Sequence changes in a nanobody designed against UPF0102 protein AMS18_06045

The target is UPF0102 protein AMS18_06045 from Gemmatimonadota: MSLKSDPATWRDPRHRRGAAGEQVARQFLERQGWAVMSHRFRLGRLEVDLVARKGSLVSFIEVKTRSGAAFGSPLEAVTWQKKREIVRVAQGWMARFGRPEDVYRFDVIGVTMSGPVTKVTHVADAFRPGWR

The starting nanobody, numbered sequentially along its chain, is: QVQLVESGGGLVQAGDSLRLACAASGIDDSDNYMGWFRQAPGKEREYIARIRRSRGNTYYADSVKGRYTISRDNAKNTAYLQMNSLKPEDTANYYCAAWRPRSKGGQVQLIIYWGQGTQVTVSS

A model of the two together, with the target as the first chain:
Amino acid sequence: MSLKSDPATWRDPRHRRGAAGEQVARQFLERQGWAVMSHRFRLGRLEVDLVARKGSLVSFIEVKTRSGAAFGSPLEAVTWQKKREIVRVAQGWMARFGRPEDVYRFDVIGVTMSGPVTKVTHVADAFRPGWR
Amino acid sequence: QVQLVESGGGLVQAGDSLRLACAASGIDDSDNYMGWFRQAPGKEREYIARIRRSRGNTYYADSVKGRYTISRDNAKNTAYLQMNSLKPEDTANYYCAAWRPRSKGGQVQLIIYWGQGTQVTVSS
């Protein structure tokens, strides 16, 4: 069996395909004046794609990478389960790196790449943490 | 529908100047940005300059600041990149891009249109 066929060398395809979209999102944020603080910050098996700061504002960002077939379509809503996961990871980040003056927000960035066109959609304040 | 066509690339010697042009078609007269990126072999695409249609305000990457000048002819929807004091390190495929940030319903949207690239090679 070649190294290409070895199951141990296979990774989650989402990590490989999503990395390009996450790089686009990171560059977009940096061009908008954000400092990207963390990429794929993890709490156990949970993760958030990007954590970015602009002044006292810290945003936890879900990046949705879509194929060209989704170009022009609205971004799909973040599922209730995914929202809870992101909030839990964000609490871990806040405990470790947060400052008393920080204000927190949860954003979505959609990235669609289709031939010679890239579409980036930044949805500020895409969801709020639920009660408790 | 939107097309960007770069021209002006070529082989030059270190210290030479070169002027790239990017002609856009299918772009409306709305306020927008045009800019230049470059990609050297084996490297990530690098953002190097942009200019805003309405006010002409510019930005340059540190790697080209002082040597490159971006300008725009709004009547022709054409952006120009004047590249002076060229170095072998400037060798790359140069891409024009056009985009317009939009705010809609609490969202910021950015659609980036890319040209196909024009090669600049700077020999030592």
């Amino acid at each position: 069996m070649s190294l290409k066929s070895d199951p141990a060398t296979w990774r989650d395809p989402r990590h490989r395909r999503g990395a390009a979209g996450e790089q686009v999102a990171r560059q977009f944020l940096e061009r908008q004046g954000w400092a990207v603080m963390s990429h794929r910050f993890r709490l156990g098996r949970l993760e958030v794609d990007l954590v970015a700061r602009k002044g006292s504002l810290v945003s936890f960002i879900e990046v949705k990478t879509r194929s060209g077939a989704a170009f022009g379509s609205p971004l799909e809503a973040v599922t209730w389960q995914k929202k809870r996961e992101i909030v839990r990871v964000a609490q871990g980040w806040m405990a470790r790196f947060g400052r008393p003056e920080d204000v927190y927000r949860f954003d979505v960035i959609g990235v669609t790449m289709s031939g010679p066109v890239t579409k980036v959609t930044h949805v500020a304040d895409a969801f709020r943490p639920g009660w408790r | 529908q939107v097309q960007l066509v770069e021209s002006g690339g070529g082989l030059v010697q270190a210290g030479d100047s070169l002027r790239l042009a990017c002609a856009a078609s299918g772009i409306d007269d709305s306020d927008n940005y045009m800019g230049w990126f470059r990609q050297a072999p084996g490297k990530e695409r690098e953002y190097i300059a942009r200019i805003r249609r309405s006010r002409g305000n510019t930005y340059y990457a540190d790697s080209v600041k002082g040597r490159y000048t971006i300008s725009r002819d709004n009547a022709k929807n054409t952006a120009y990149l004047q590249m002076n004091s060229l170095k072998p390190e400037d060798t790359a495929n140069y891409y024009c891009a056009a985009w317009r940030p939009r705010s809609k319903g609490g969202q910021v949207q950015l659609i980036i249109y890319w040209g196909q690239g024009t090669q600049v090679t700077v020999s030592s």

All structures and binding outcomes described here are computational estimates, and none has been measured.

The first design combines Q107Y, I111V and I112M in the binder's CDR3 loop, which seem to diminish predicted affinity. Neither this variant nor the starting nanobody can be placed reliably on the target, so contacts cannot explain the difference. The starting sequence remains the working design.

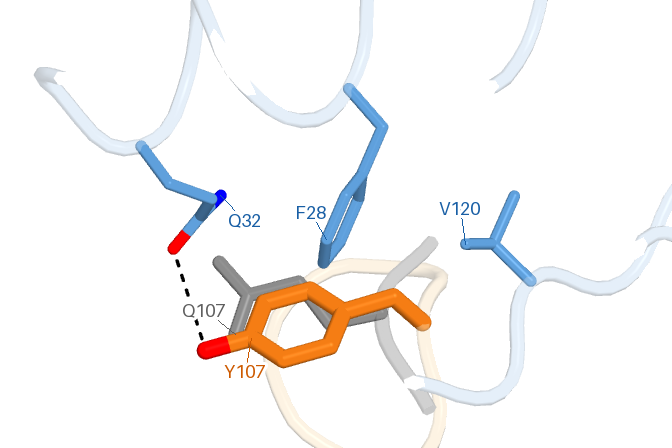
Q107Y is shown near target Phe28, Gln32 and Val120, with the old binder overlaid on the new pose, the old side chain gray, the new one orange and target residues blue. These views use one predicted model apiece and draw its polar contacts as dashes; the discussion ignores those that don't recur across predictions.

With I112R and Y113N, predicted binding worsens. Two hydrophobic CDR3 side chains give way to a charged and a polar one, but the binding mode is still unresolved, and both changes are dropped.

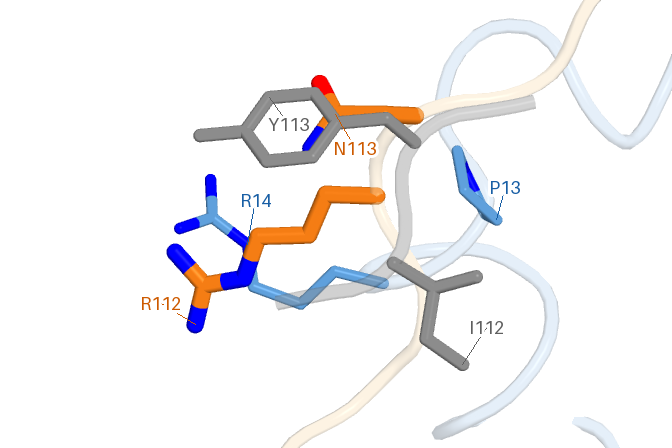
I112R and Y113N are shown near target Pro13 and Arg14, with the old binder overlaid on the new pose.

If G106Y and L110F are engineered into the binder, the target is expected to find it a looser partner. The added aromatic rings yield no dependable model of the complex, and the starting sequence is retained.

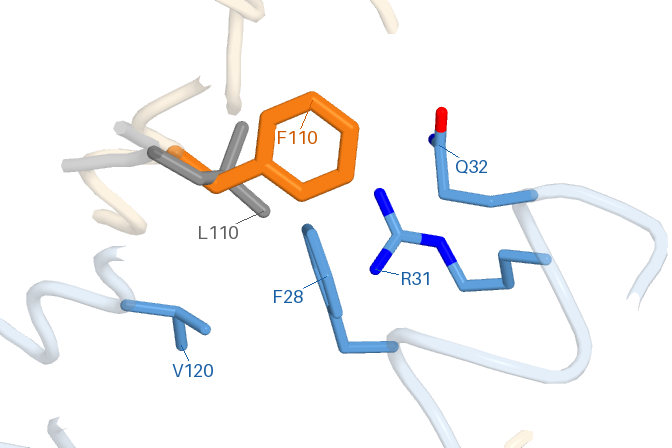
L110F is shown with target Phe28, Arg31, Gln32 and Val120.

In the V108T variant, the binder's modelled hold on the target is stronger. A defined pose emerges, in which binder Thr108 rests against Phe28 of a target helix and forms a backbone hydrogen bond with His122 of a target strand. Threonine keeps valine's strand-favoring branched shape while adding a hydroxyl, although these contacts do not show why that helps. This becomes the working design.

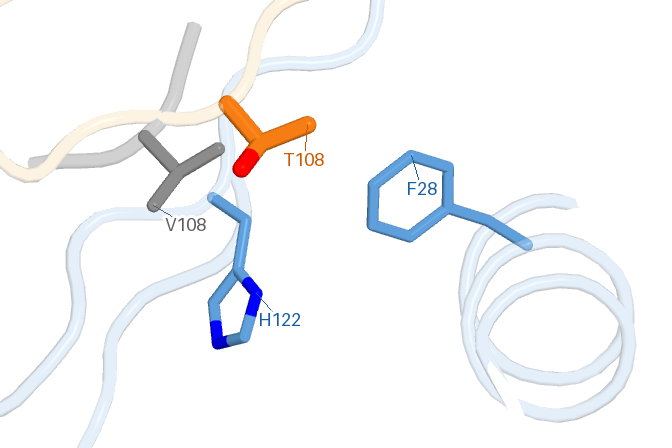
V108T is shown with target Phe28 and His122.

Adding G106R, Q109E and I111V seems to enhance predicted affinity. Where binder Gly106 had no persistent contact, Arg106 lies against target Ala124, bonds to its backbone and forms a salt bridge with target Asp125. Binder position 109 trades contact with target Thr121 for packing and a salt bridge with target Lys119, which Val111 touches as Ile111 did. Charge complementarity plausibly contributes, though no change is isolated. All three are carried forward.

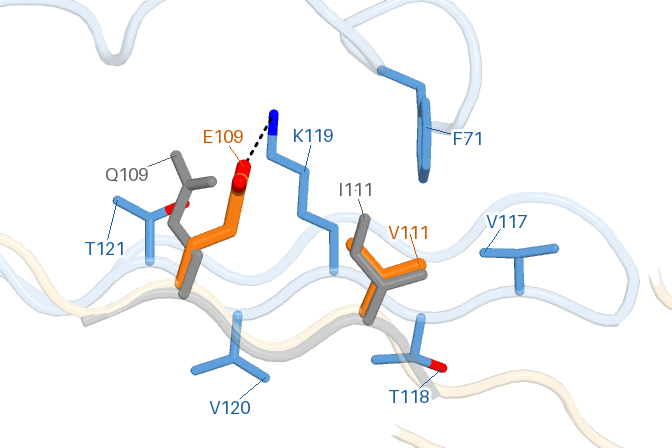
I111V and Q109E are shown with target Phe71 and Val117 through Thr121.

With I112W, computed binding worsens sharply. Binder Ile112 makes a backbone hydrogen bond with target Thr118, whereas the tryptophan variant has no reliable placement at all. The large indole may be too bulky to let the two backbones pair here. The working design keeps Ile112.

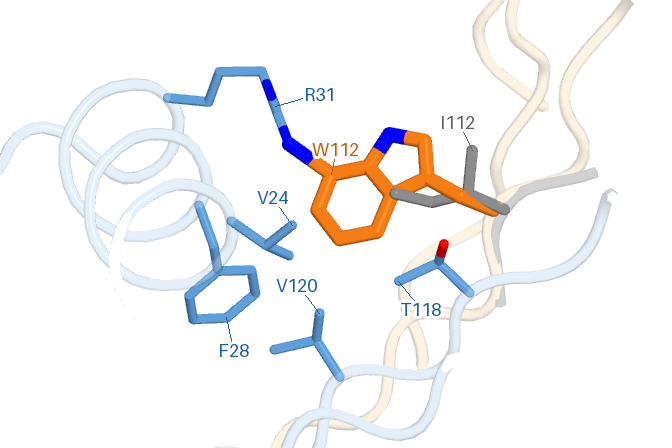
I112W is shown with target Val24, Phe28, Arg31, Thr118 and Val120.

If R106K, V111I and Y113R are introduced, the binder is predicted to be a looser partner. Binder Lys106 keeps the contacts with target Ala124, but a hydrogen bond to the backbone of target Asp125 replaces the salt bridge. Binder Arg113 only grazes target Pro116 and Val117, whereas the tyrosine ring sat against Val117. Either loss could matter, even though binder Ile111 still meets target Lys119 and binder Glu109 gains contact with target Thr121. None is kept.

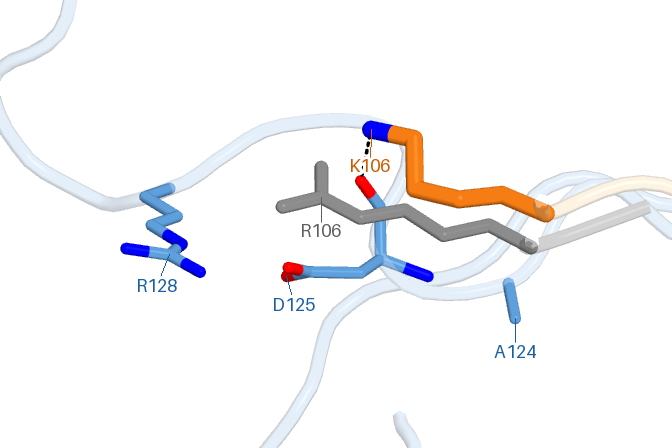
R106K is shown with target Ala124, Asp125 and Arg128.

In the variant with R106T and E109K, the modelled hold is far weaker. The residues that formed salt bridges with target Asp125 and Lys119 are both replaced, and the pose becomes uncertain. A lysine at binder position 109 would plausibly repel target Lys119, but its effect cannot be separated from that of R106T. The working design stands.

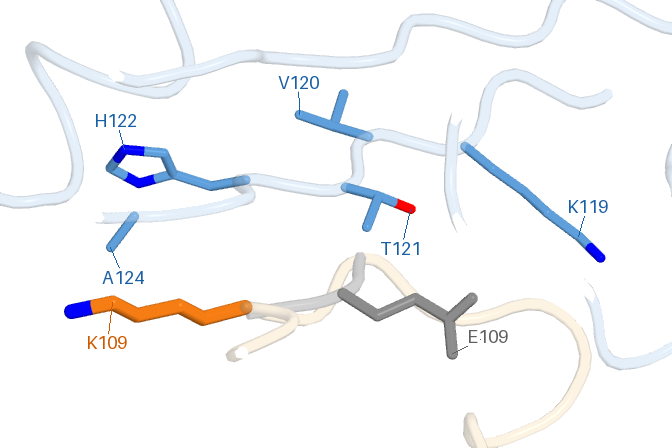
E109K is shown with target Lys119 through His122 and Ala124.

Together, L110I, V111I and Y113F seem to leave predicted affinity about intact. Like the leucine before it, binder Ile110 contacts target Phe28 and pairs with the backbone of target Val120. Binder Ile111 and Phe113 preserve the packing against target Lys119 and Val117, respectively. These sites appear to accept similar hydrophobic side chains, but with no clear gain the changes are not adopted.

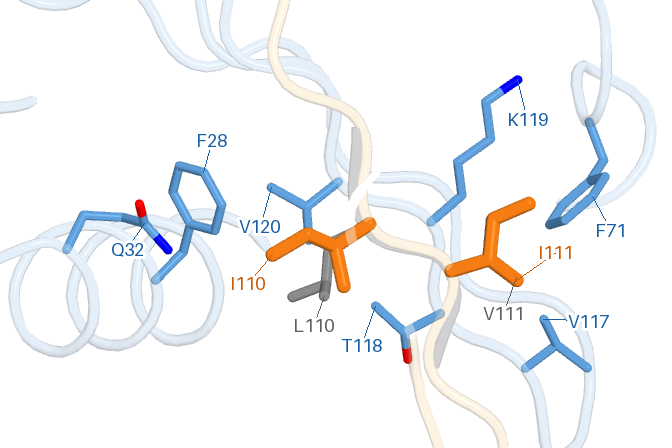
L110I and V111I are shown with target residues including Phe28, Lys119 and Val120.

With R106W and L110I, predicted binding worsens greatly. The complex is no longer well defined, leaving no dependable counterpart to the earlier contacts with target Ala124, Asp125, Phe28 and Val120. Since L110I is tolerated in the preceding design, the likelier cause is the rigid, uncharged tryptophan replacing a flexible arginine. Both changes are discarded.

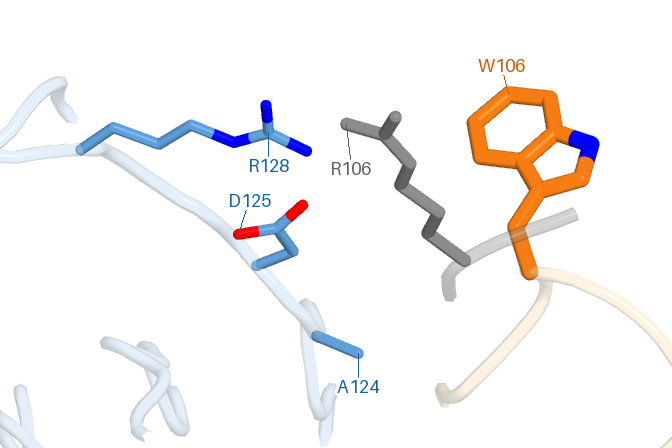
R106W is shown near target Ala124, Asp125 and Arg128, with the variant overlaid on the earlier design's pose.

If R106N and Q107I are built in, the target is expected to find the binder a tighter partner. Binder Asn106 gives up the salt bridge with target Asp125, but keeps the contacts with target Ala124 and adds a hydrogen bond to its backbone. Binder Gln107 touched target Thr121 and Val123, while Ile107 leans on Val123 alone. A branched hydrophobic side chain may suit that valine better, though either change could account for the gain. Both enter the working design.

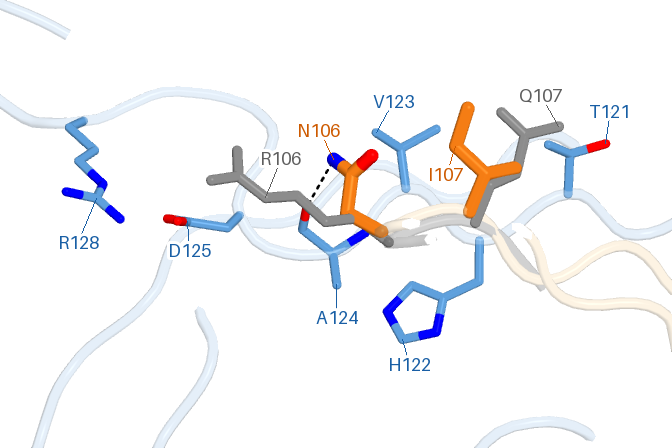
R106N and Q107I are shown with target Thr121 through Asp125 and Arg128.

In the variant with S103R, N106R and I112Y, the computed hold is essentially unchanged. Binder position 103 makes no lasting contact as serine or arginine. Binder Arg106 recovers the salt bridge with target Asp125 and bonds to its backbone, but loses asparagine's extra bond to target Ala124. Binder Tyr112 keeps the backbone pairing with target Thr118 and adds a hydrogen bond to target Arg31. These exchanges bring no net benefit, and the working design stays as it is.

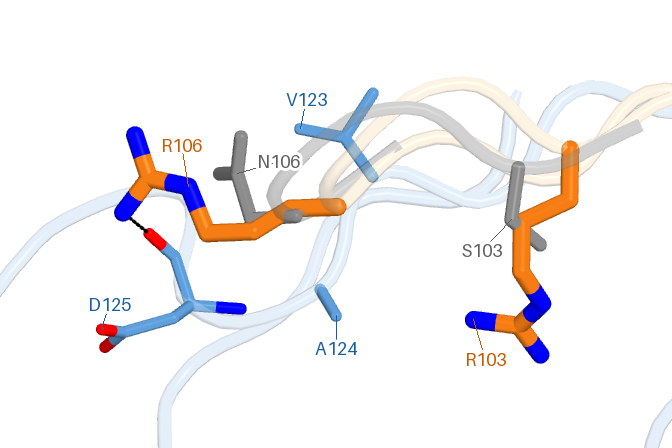
N106R and S103R are shown with target Val123, Ala124 and Asp125.

The combination of P101V, N106R and I112Y seems to enhance predicted affinity. Binder Tyr112 again bonds to target Arg31, and now also nestles against target Thr118 while pairing with its backbone. Binder Arg106 retains the packing and backbone pairing with target Ala124, here without a salt bridge. Neither proline nor valine at binder position 101 engages the target steadily, so contacts do not readily explain the contrast with the preceding design. P101V may help the loop settle, or S103R may have masked a gain. All three changes are carried forward.

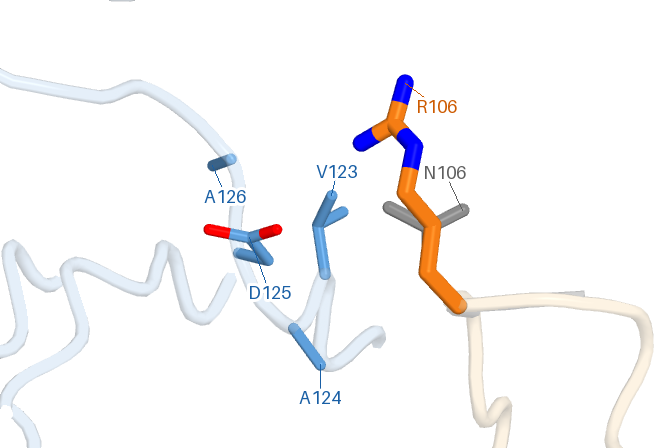
N106R is shown with target Val123 through Ala126.

With R106K and Y112H, modelled binding worsens markedly. The binder shifts, and neither new residue stays in contact with the target, so their predecessors' links to target Ala124, Arg31 and Thr118 disappear. Binder Glu44 also loses its packing against target Gln23, as does binder Val111 against target Lys119. The shorter histidine may fail to bridge helix and strand as tyrosine does, but the lysine could also contribute. Neither is kept.

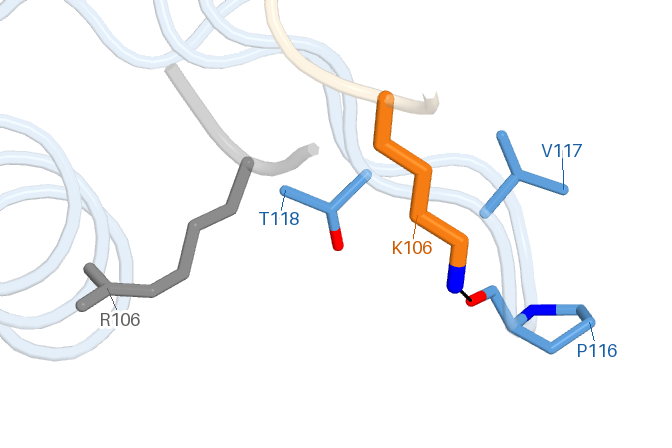
R106K is shown near target Pro116, Val117 and Thr118, with the old binder overlaid on the new pose.

If R106M, E109I and Y112H are introduced, the binder is predicted to be a much looser partner. No trustworthy pose remains. Isoleucine cannot reproduce the salt bridge from binder Glu109 to target Lys119, and the residues contacting target Ala124 and Arg31 are replaced as well, so the cause cannot be assigned to one site. The working design is retained.

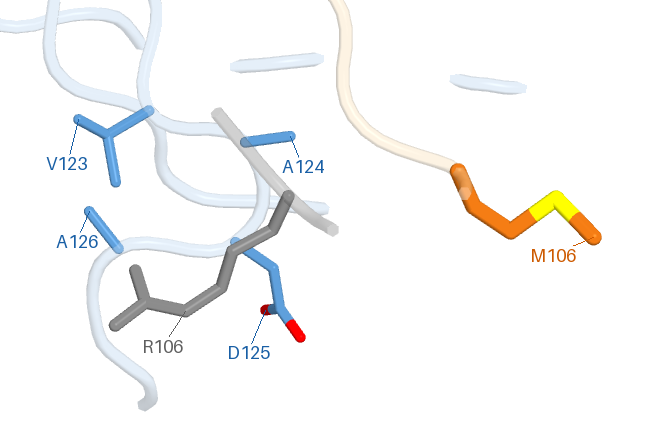
R106M is shown near target Val123 through Ala126, with the variant overlaid on the earlier design's pose.

In the variant with W99Y, T108Y and E109Q, the predicted hold is far weaker, and the binder's placement becomes uncertain. Binder Trp99 only brushed target Arg31, so the other changes are more suspect. Tyrosine at binder position 108 may crowd the backbone pairing with target His122, and glutamine at 109 lacks the charge to complement target Lys119. None is adopted.

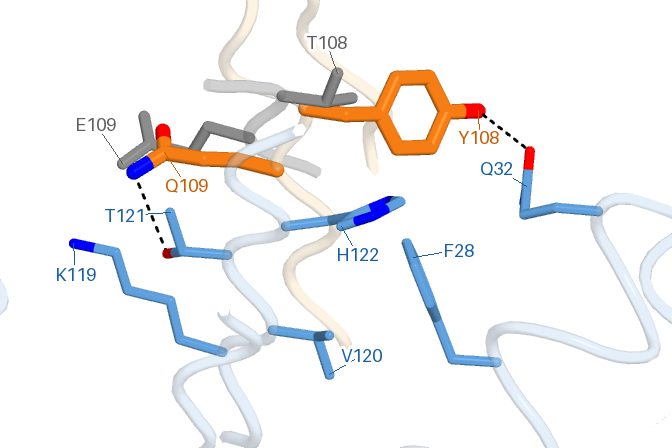
T108Y and E109Q are shown with target Phe28, Gln32 and Lys119 through His122.

The best design overall carries P101V, G106R, Q107I, V108T, Q109E, I111V and I112Y. It has a confidently modelled interface and is predicted to bind far better than the start. Its sequence is: QVQLVESGGGLVQAGDSLRLACAASGIDDSDNYMGWFRQAPGKEREYIARIRRSRGNTYYADSVKGRYTISRDNAKNTAYLQMNSLKPEDTANYYCAAWRVRSKGRITELVYYWGQGTQVTVSS

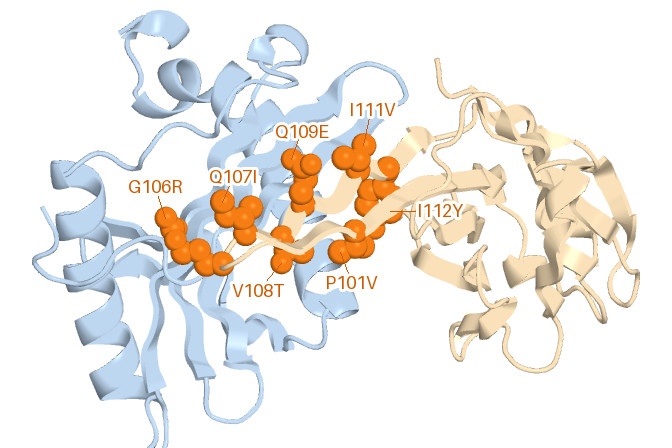
The whole final complex is shown with the target pale blue, the binder pale orange and side chains that differ from the start as orange spheres.

The predictions favor a binder whose CDR3 runs alongside the target's strand, with the backbones of binder residues 106, 108, 110, 112 and 114 bonded to target Ala124, His122, Val120, Thr118 and Pro116, respectively. The binder's framework engages the target helix: Glu44 forms a salt bridge with target Arg26 and contacts Gln23 and Gln27, binder Arg45 bonds to target Gln27, and binder Tyr47 lies against target Arg31.

Among binder side chains, the predictions favor threonine at 108, the only gain traced to a single change, and glutamate at 109 opposite target Lys119. Aliphatic residues suit 107, 110 and 111, against target Val123, Phe28 and Lys119. Tyrosine at 112 reaches target Arg31, and tyrosine or phenylalanine at 113 covers target Val117. Arginine or asparagine serves at 106, where a salt bridge appears dispensable. The clearest thing to avoid is tryptophan at 112. On the less direct evidence of combined changes, the predictions also disfavor removing the negative charge at 109, large aromatics at 106 or 108, lysine at 106, histidine at 112 and arginine at 113.